# Shaping a minibinder against a TetR-family regulator

Our starting design is a 65-residue helical minibinder, set against a TetR-family regulatory protein from Actinomycetes.

Target sequence: MALADMIAARRPQRIDARRNFDAVLAAAEAAFTELGAEVSMEEIAKRAGVGVATLYRNFPTRADLMECVYMVSVDELVRYGHGIDPTDPHAALVDWLRHLVTHLATKHVLTAVLTRESRAYQPSREAIYAVADPLFARAQQAGEVRADVDADDVMRLIFAATAGTYRDDAQRERAVQIILDGIRPTRTTPA

Starting binder: ERPIQSKEEIRKSIKSLRKAAGDNPRLIRMVDQLEASIDNPSVSDARVNAEYDALLRNIQAWHLA

Structure prediction before any mutation:
Amino acid sequence: MALADMIAARRPQRIDARRNFDAVLAAAEAAFTELGAEVSMEEIAKRAGVGVATLYRNFPTRADLMECVYMVSVDELVRYGHGIDPTDPHAALVDWLRHLVTHLATKHVLTAVLTRESRAYQPSREAIYAVADPLFARAQQAGEVRADVDADDVMRLIFAATAGTYRDDAQRERAVQIILDGIRPTRTTPA
Amino acid sequence: ERPIQSKEEIRKSIKSLRKAAGDNPRLIRMVDQLEASIDNPSVSDARVNAEYDALLRNIQAWHLA
Repeated sequence: MALADMIAARRPQRIDARRNFDAVLAAAEAAFTELGAEVSMEEIAKRAGVGVATLYRNFPTRADLMECVYMVSVDELVRYGHGIDPTDPHAALVDWLRHLVTHLATKHVLTAVLTRESRAYQPSREAIYAVADPLFARAQQAGEVRADVDADDVMRLIFAATAGTYRDDAQRERAVQIILDGIRPTRTTPA
Repeated sequence: ERPIQSKEEIRKSIKSLRKAAGDNPRLIRMVDQLEASIDNPSVSDARVNAEYDALLRNIQAWHLA
């Protein structure tokens, strides 16, 4: 099932229930950012302006809530990619890759409650690559990305770079910039 | 930017972190190290938080790569 379909299947159709659902997701993400992954369901309900019973009706378990917060955060990343001006293919690719780096650096806390078997991971990965692949292809077709790499090569470097331990944020940013420089076309000398 | 969590707050996550690590030997060792650091009074809350954060980044990368 595609990521968007999984989100739609959870979101209520009635307008008042949908507002509560969206308010809970926004409150949960903000609370995880401020307080960490161990923030209580009661605190989330309070921040969302909903009763605890309403929270559990929408999200029977903490894991259900966290899975949905994760999927929605990935969907926001995907929608950002679809909104990028495609006029300069290299600039569009770099814009999205830098947004992805920021996403990974800030949303990693959401993985604390997901198991490897979570139903969210495969559709999320597929959704991320569905954005990345055409951005890479357009930049390569324009002659602005080297022909001998694909999106998977570069995405794996980005994932590894964001997972790494760095002395400071500036060192991580240099590692990312090295990757971005490295995808520029290689100079070829005519035979 | 998250505030530093206490060792005891992070300890509550150990069970779920082991589930997230699955059968990945490197991630399992990282969970073991984090738990050992929590149990060691000489290791600061700041060091435990750094280990916790690194573990989360590595779990994320493993699931997406």

The binder's helix 3 makes most of the contacts. Its D53, L56, R57 and Q60 gather around the target's H108, while its last residues reach the target's R116, Y121, R125 and F159. The binder's N-terminal loop and helix 1 meet the target's T33, E34 and E38.

Every structure and binding change here is computed, not measured. Each mutant is compared with the parent sequence, the best design so far, and mutations are always in the binder.

## L17M, D53A, N58D

Problem: Would this mutant lose grip on the target?

Solution: Yes, its predicted grip loosens sharply, and it finds no reliable placement. In the parent, L17 has no steady contact, D53 hydrogen-bonds to the target's H108, and N58 to the target's A163 backbone. Alanine cannot make the first bond, and aspartate may suit the second poorly, but neither is tested alone.

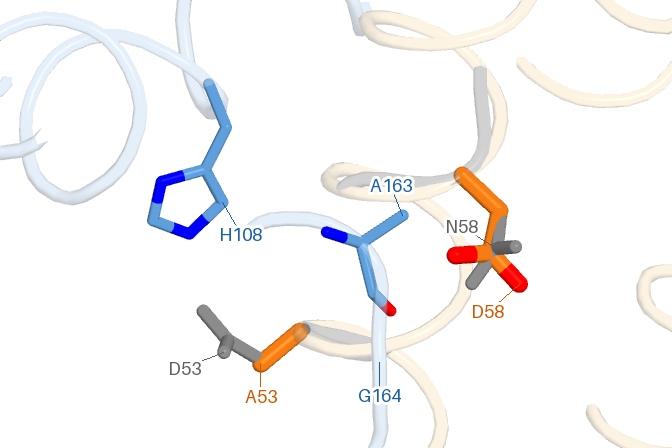
D53A and N58D, laid onto the parent's pose near target H108, A163 and G164, with old side chains gray, new ones orange and target residues blue. Dashes in these pictures mark polar contacts in a single prediction; the text goes by what most predictions agree on, which may be fewer bonds.

## L17Q, L56I

Problem: Is this pair neutral for binding?

Solution: No, it is predicted to be detrimental. Q17 gains a hydrogen bond to the target's A112 backbone. However, L56 rests against the target's H108, V109 and A112, and I56 loses V109. Isoleucine branches closer to the backbone and may fit this patch less well.

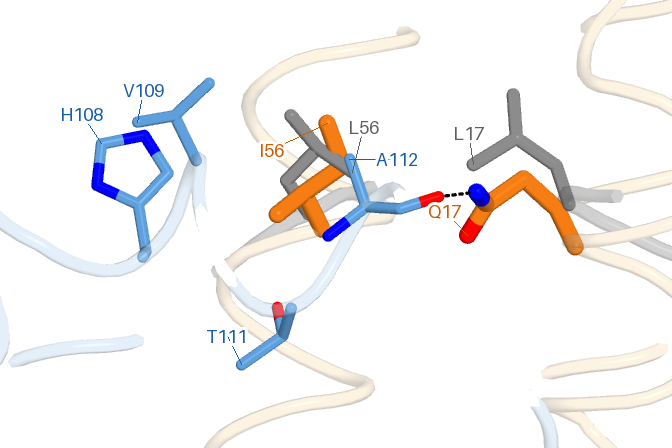
L56I and L17Q beside target H108, V109, T111 and A112.

## E1P, I4M, R47A, E51Q

Problem: Do these mutations leave binding intact?

Solution: Yes, predicted binding is essentially untouched. None of these positions, in the opening loop and helix 3, contacts the target steadily before or after. We keep the parent.

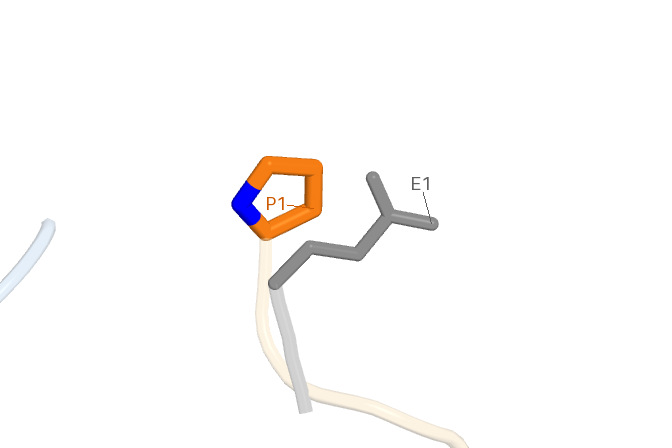
E1P, with no target residue close enough to draw.

## P3K, H63L

Problem: Is this mutant predicted to be the better binder?

Solution: Yes, and it becomes the parent. Position 3 shifts from the target's E34 to L35. In helix 3, L63 keeps histidine's contacts with the target's R116 and Y121, adds T115, and hydrogen-bonds to Y121 through its backbone. Leucine plausibly suits the nonpolar parts of these side chains, though K3 may share the credit.

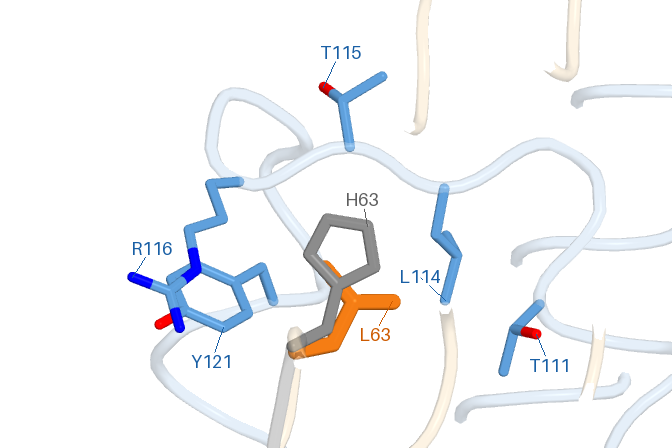
H63L among target T111, L114, T115, R116 and Y121.

## A20W, R57T

Problem: Is this mutant worse at binding than the parent sequence?

Solution: Yes, it is predicted to be far worse, with no dependable binding position. R57 lies along the target's H108 and hydrogen-bonds to T165 and the A163 and G164 backbone, a span threonine cannot cover. Tryptophan may also crowd the spot where A20 grazes the target's L114 and T115.

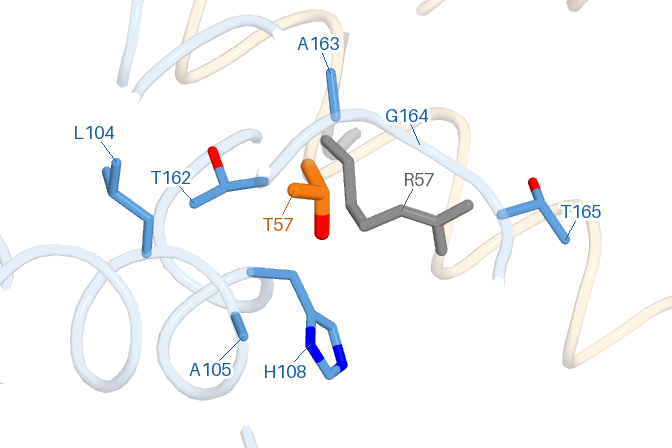
R57T near target H108 and T162 through T165.

## E1S, R2M, A20S

Problem: Would these mutations loosen the binder's grip?

Solution: No, its predicted grip tightens, and all three carry forward. Positions 1 and 2 have no steady contact in this parent. Now S1 brushes the target's T33, and M2 settles against its G36 and V109, a reasonable home for a flexible nonpolar chain. S20 adds a small hydroxyl that bonds to the target's L114 backbone.

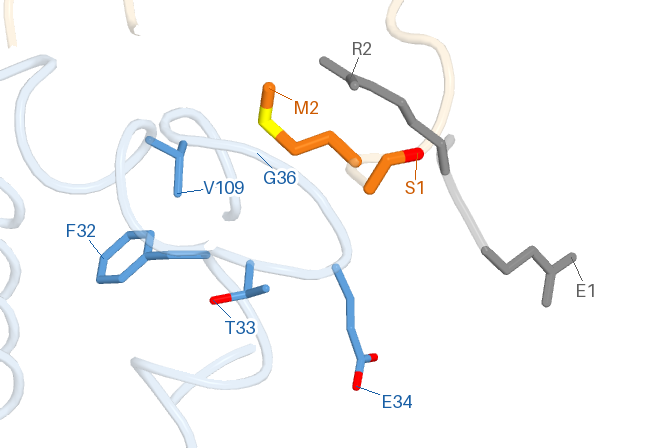
R2M and E1S near target T33, E34, G36 and V109.

## S20H, N58L

Problem: Is this a neutral change for binding?

Solution: No, it is predicted to be highly detrimental. H20 keeps the bond to the target's L114 backbone, adds one to the T111 backbone, and presses against L114 and T115. But leucine cannot replace N58's hydrogen bond to the target's A163 backbone. That loss, or histidine's bulk, may outweigh the gains.

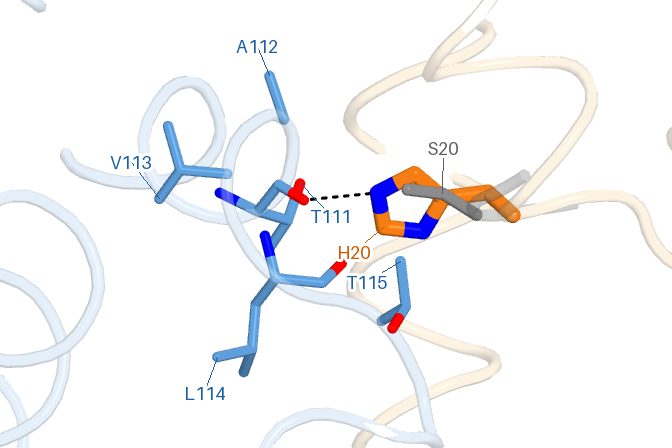
S20H beside target T111 through T115.

## M2Y, K12F, A65E

Problem: Does this trio leave binding intact?

Solution: No, it badly impairs predicted binding. Y2 leaves the target's G36 and V109 for T33 and the T106 backbone. F12 only skims the target's E38, where lysine offered closer contact and opposite charge. E65 keeps its backbone bond to the target's R125. Elsewhere, R57 gains a bond and L63 loses one, so blame is hard to assign.

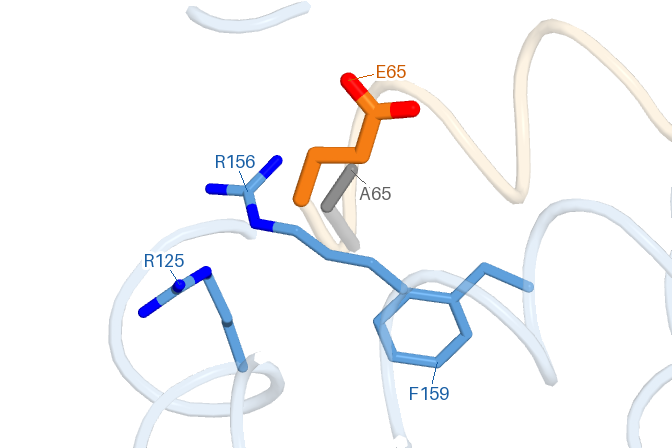
A65E near target R125, R156 and F159.

## Q5I, L63D

Problem: Is this mutant predicted to bind better?

Solution: No, far worse. Position 5 touches the target only lightly either way. D63 forms a salt bridge with the target's R116, but gives up leucine's contacts with T111, L114 and T115. The binder's S13 and S16 also lose hydrogen bonds. A charge pair seems a poor trade for broad nonpolar contact.

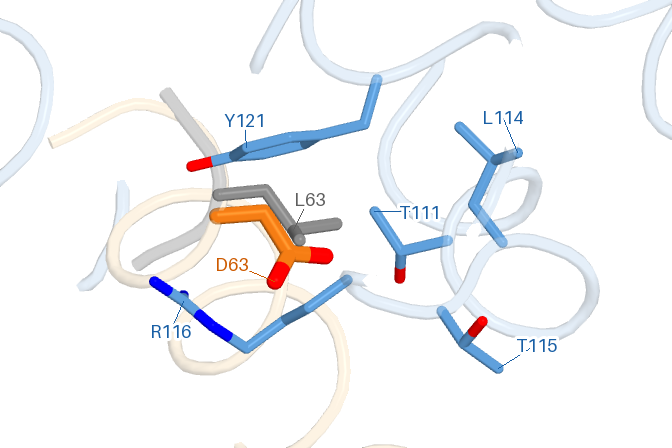
L63D among target T111, L114, T115, R116 and Y121.

## M2W, W62E

Problem: Does this mutant bind worse than the parent sequence?

Solution: Yes, the prediction is worse. W2 leaves the target's G36 and V109 and merely grazes T33. W62 lies against the target's R116 and bonds to it through the backbone, whereas E62 hardly reaches it despite the opposite charge. A broad ring may suit this arginine better.

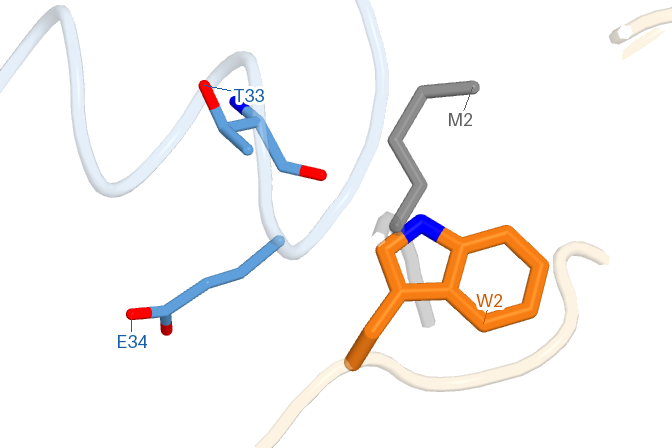
M2W near target T33 and E34, with the old binder laid onto the new pose.

## E9T, S16D

Problem: Would this pair cost the binder its grip?

Solution: No, its predicted grip tightens, giving us a new parent. In helix 1, T9 sits more closely against the target's E38 than glutamate did, perhaps because repulsion is relieved. Yet D16 gives up serine's bond to the target's A112 backbone and brings another negative charge near E38. The contacts do not fully explain the gain.

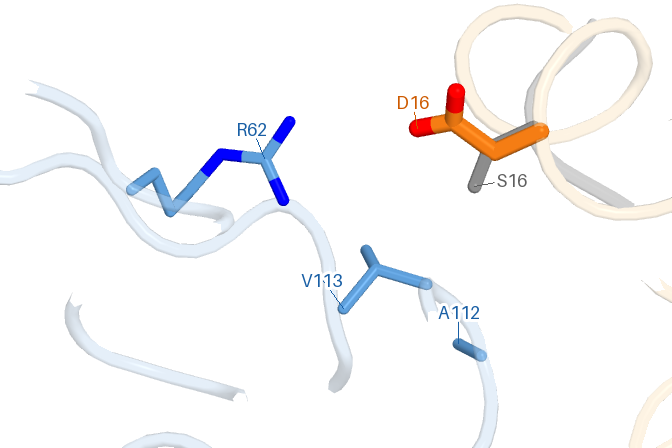
S16D near target R62, A112 and V113.

## K3N, L63R

Problem: Is this pair neutral as far as binding goes?

Solution: No, predicted binding falls steeply. In this parent K3 forms a salt bridge with the target's E34, and N3 keeps contact but lacks the charge. R63 puts positive charge beside the target's R116 and loses T111, L114 and T115. The binder's S20 also loses its hydrogen bonds. Both mutations plausibly hurt.

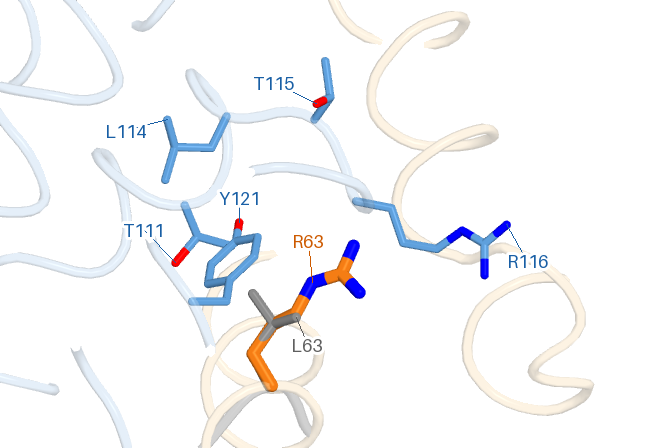
L63R among target T111, L114, T115, R116 and Y121.

## M2R, D16S, S20A, L63H

Problem: Does restoring these starting residues leave binding intact?

Solution: No, it impairs predicted binding. R2 moves from the target's G36 and V109 to T33, E34 and L35. A20 cannot make serine's bonds to the target's backbone, and H63 loses the target's T111 and R116. S16 removes the like charge near the target's E38, apparently without making up the difference.

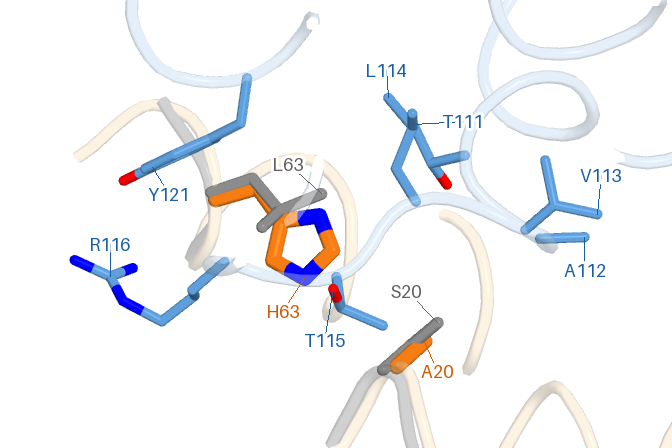
L63H and S20A near target T111 through R116 and Y121.

## I4L, L17S, A61L, A65Q

Problem: Is this mutant the better predicted binder?

Solution: Yes, and all four carry forward. L4 and S17 make no steady contact, and Q65 keeps the backbone bond to the target's R125. L61 extends alanine's contact with the target's F159 to A163, while the binder's L64 now reaches the target's L104. Fuller nonpolar packing is the likeliest gain, even as K3 loses its salt bridge.

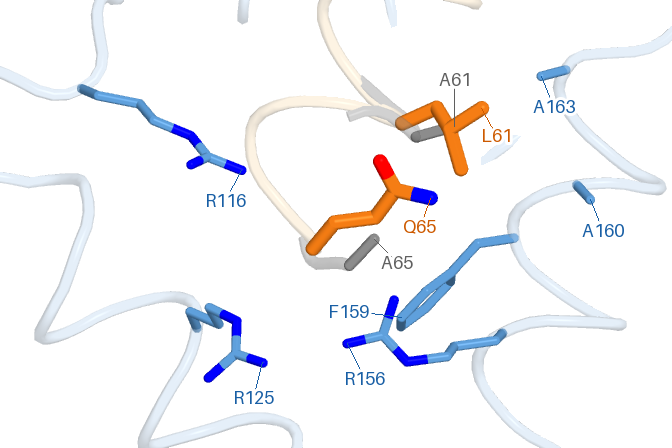
A65Q and A61L near target R125, R156, F159 and A163.

## S13L, L63M

Problem: Is this mutant a worse binder than the parent sequence?

Solution: Yes, it is predicted to be much worse. L13 touches the target's A37 but cannot make serine's hydrogen bond to E38, and the binder's K12 loses E38 too. M63 stays nonpolar yet misses the target's T111 and L114, suggesting that shape also matters here.

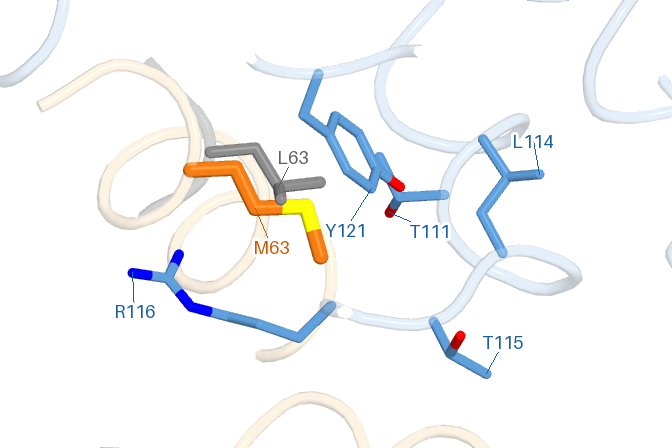
L63M among target T111, L114, T115, R116 and Y121.

## M2L, S13Y, Q65Y

Problem: Would this mutant lose grip on the target?

Solution: Yes, its predicted grip loosens greatly. Y65 adds contacts with the target's R156 and F159, and Y13 spreads over the target's A37, R62, A112 and V113. However, the S13 bond and K12 contact with the target's E38 disappear again, and L2 keeps the target's V109 but loses G36. Bulk at position 13 may displace helix 1.

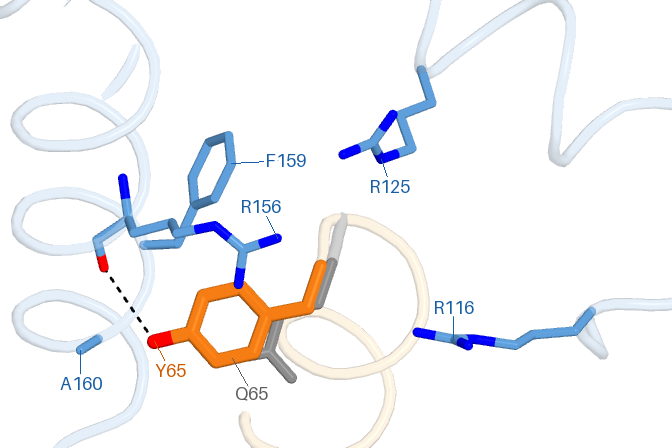
Q65Y near target R125, R156 and F159.

## What this target wants

The best design is the mutant that adds I4L, L17S, A61L and A65Q. It is predicted to bind far better than the start, with a confidently modelled interface.

Final binder: SMKLQSKETIRKSIKDSRKSAGDNPRLIRMVDQLEASIDNPSVSDARVNAEYDALLRNIQLWLLQ

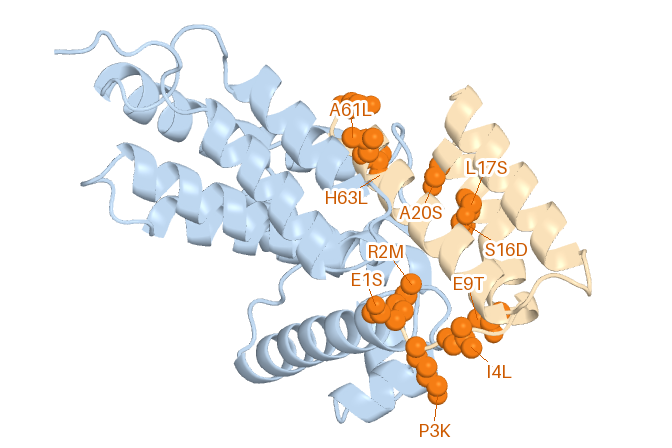
The final complex, with the target pale blue, the binder pale orange and side chains that differ from the start as orange spheres.

Because mutations arrive in groups, each preference is an inference. On helix 3, the predictions favor leucines: L56 against the target's H108, V109 and A112, L61 and L64 against its F159, and L63 across its T111, L114, T115, R116 and Y121. They favor keeping W62 against the target's R116, D53 and Q60 at its H108, and R57 and N58 as hydrogen-bond donors near its A163.

Elsewhere they favor flexible, nonpolar M2 against the target's G36 and V109, and K3 near its E34. Small polar T9 and S13, together with K12, suit the target's E38, and S20 suits its L114 backbone.

The predictions disfavor charge at binder position 63, aromatic rings at 2, bulk at 13 and 20, and new contacts bought at the cost of the existing hydrogen bonds to the target's E38 and A163.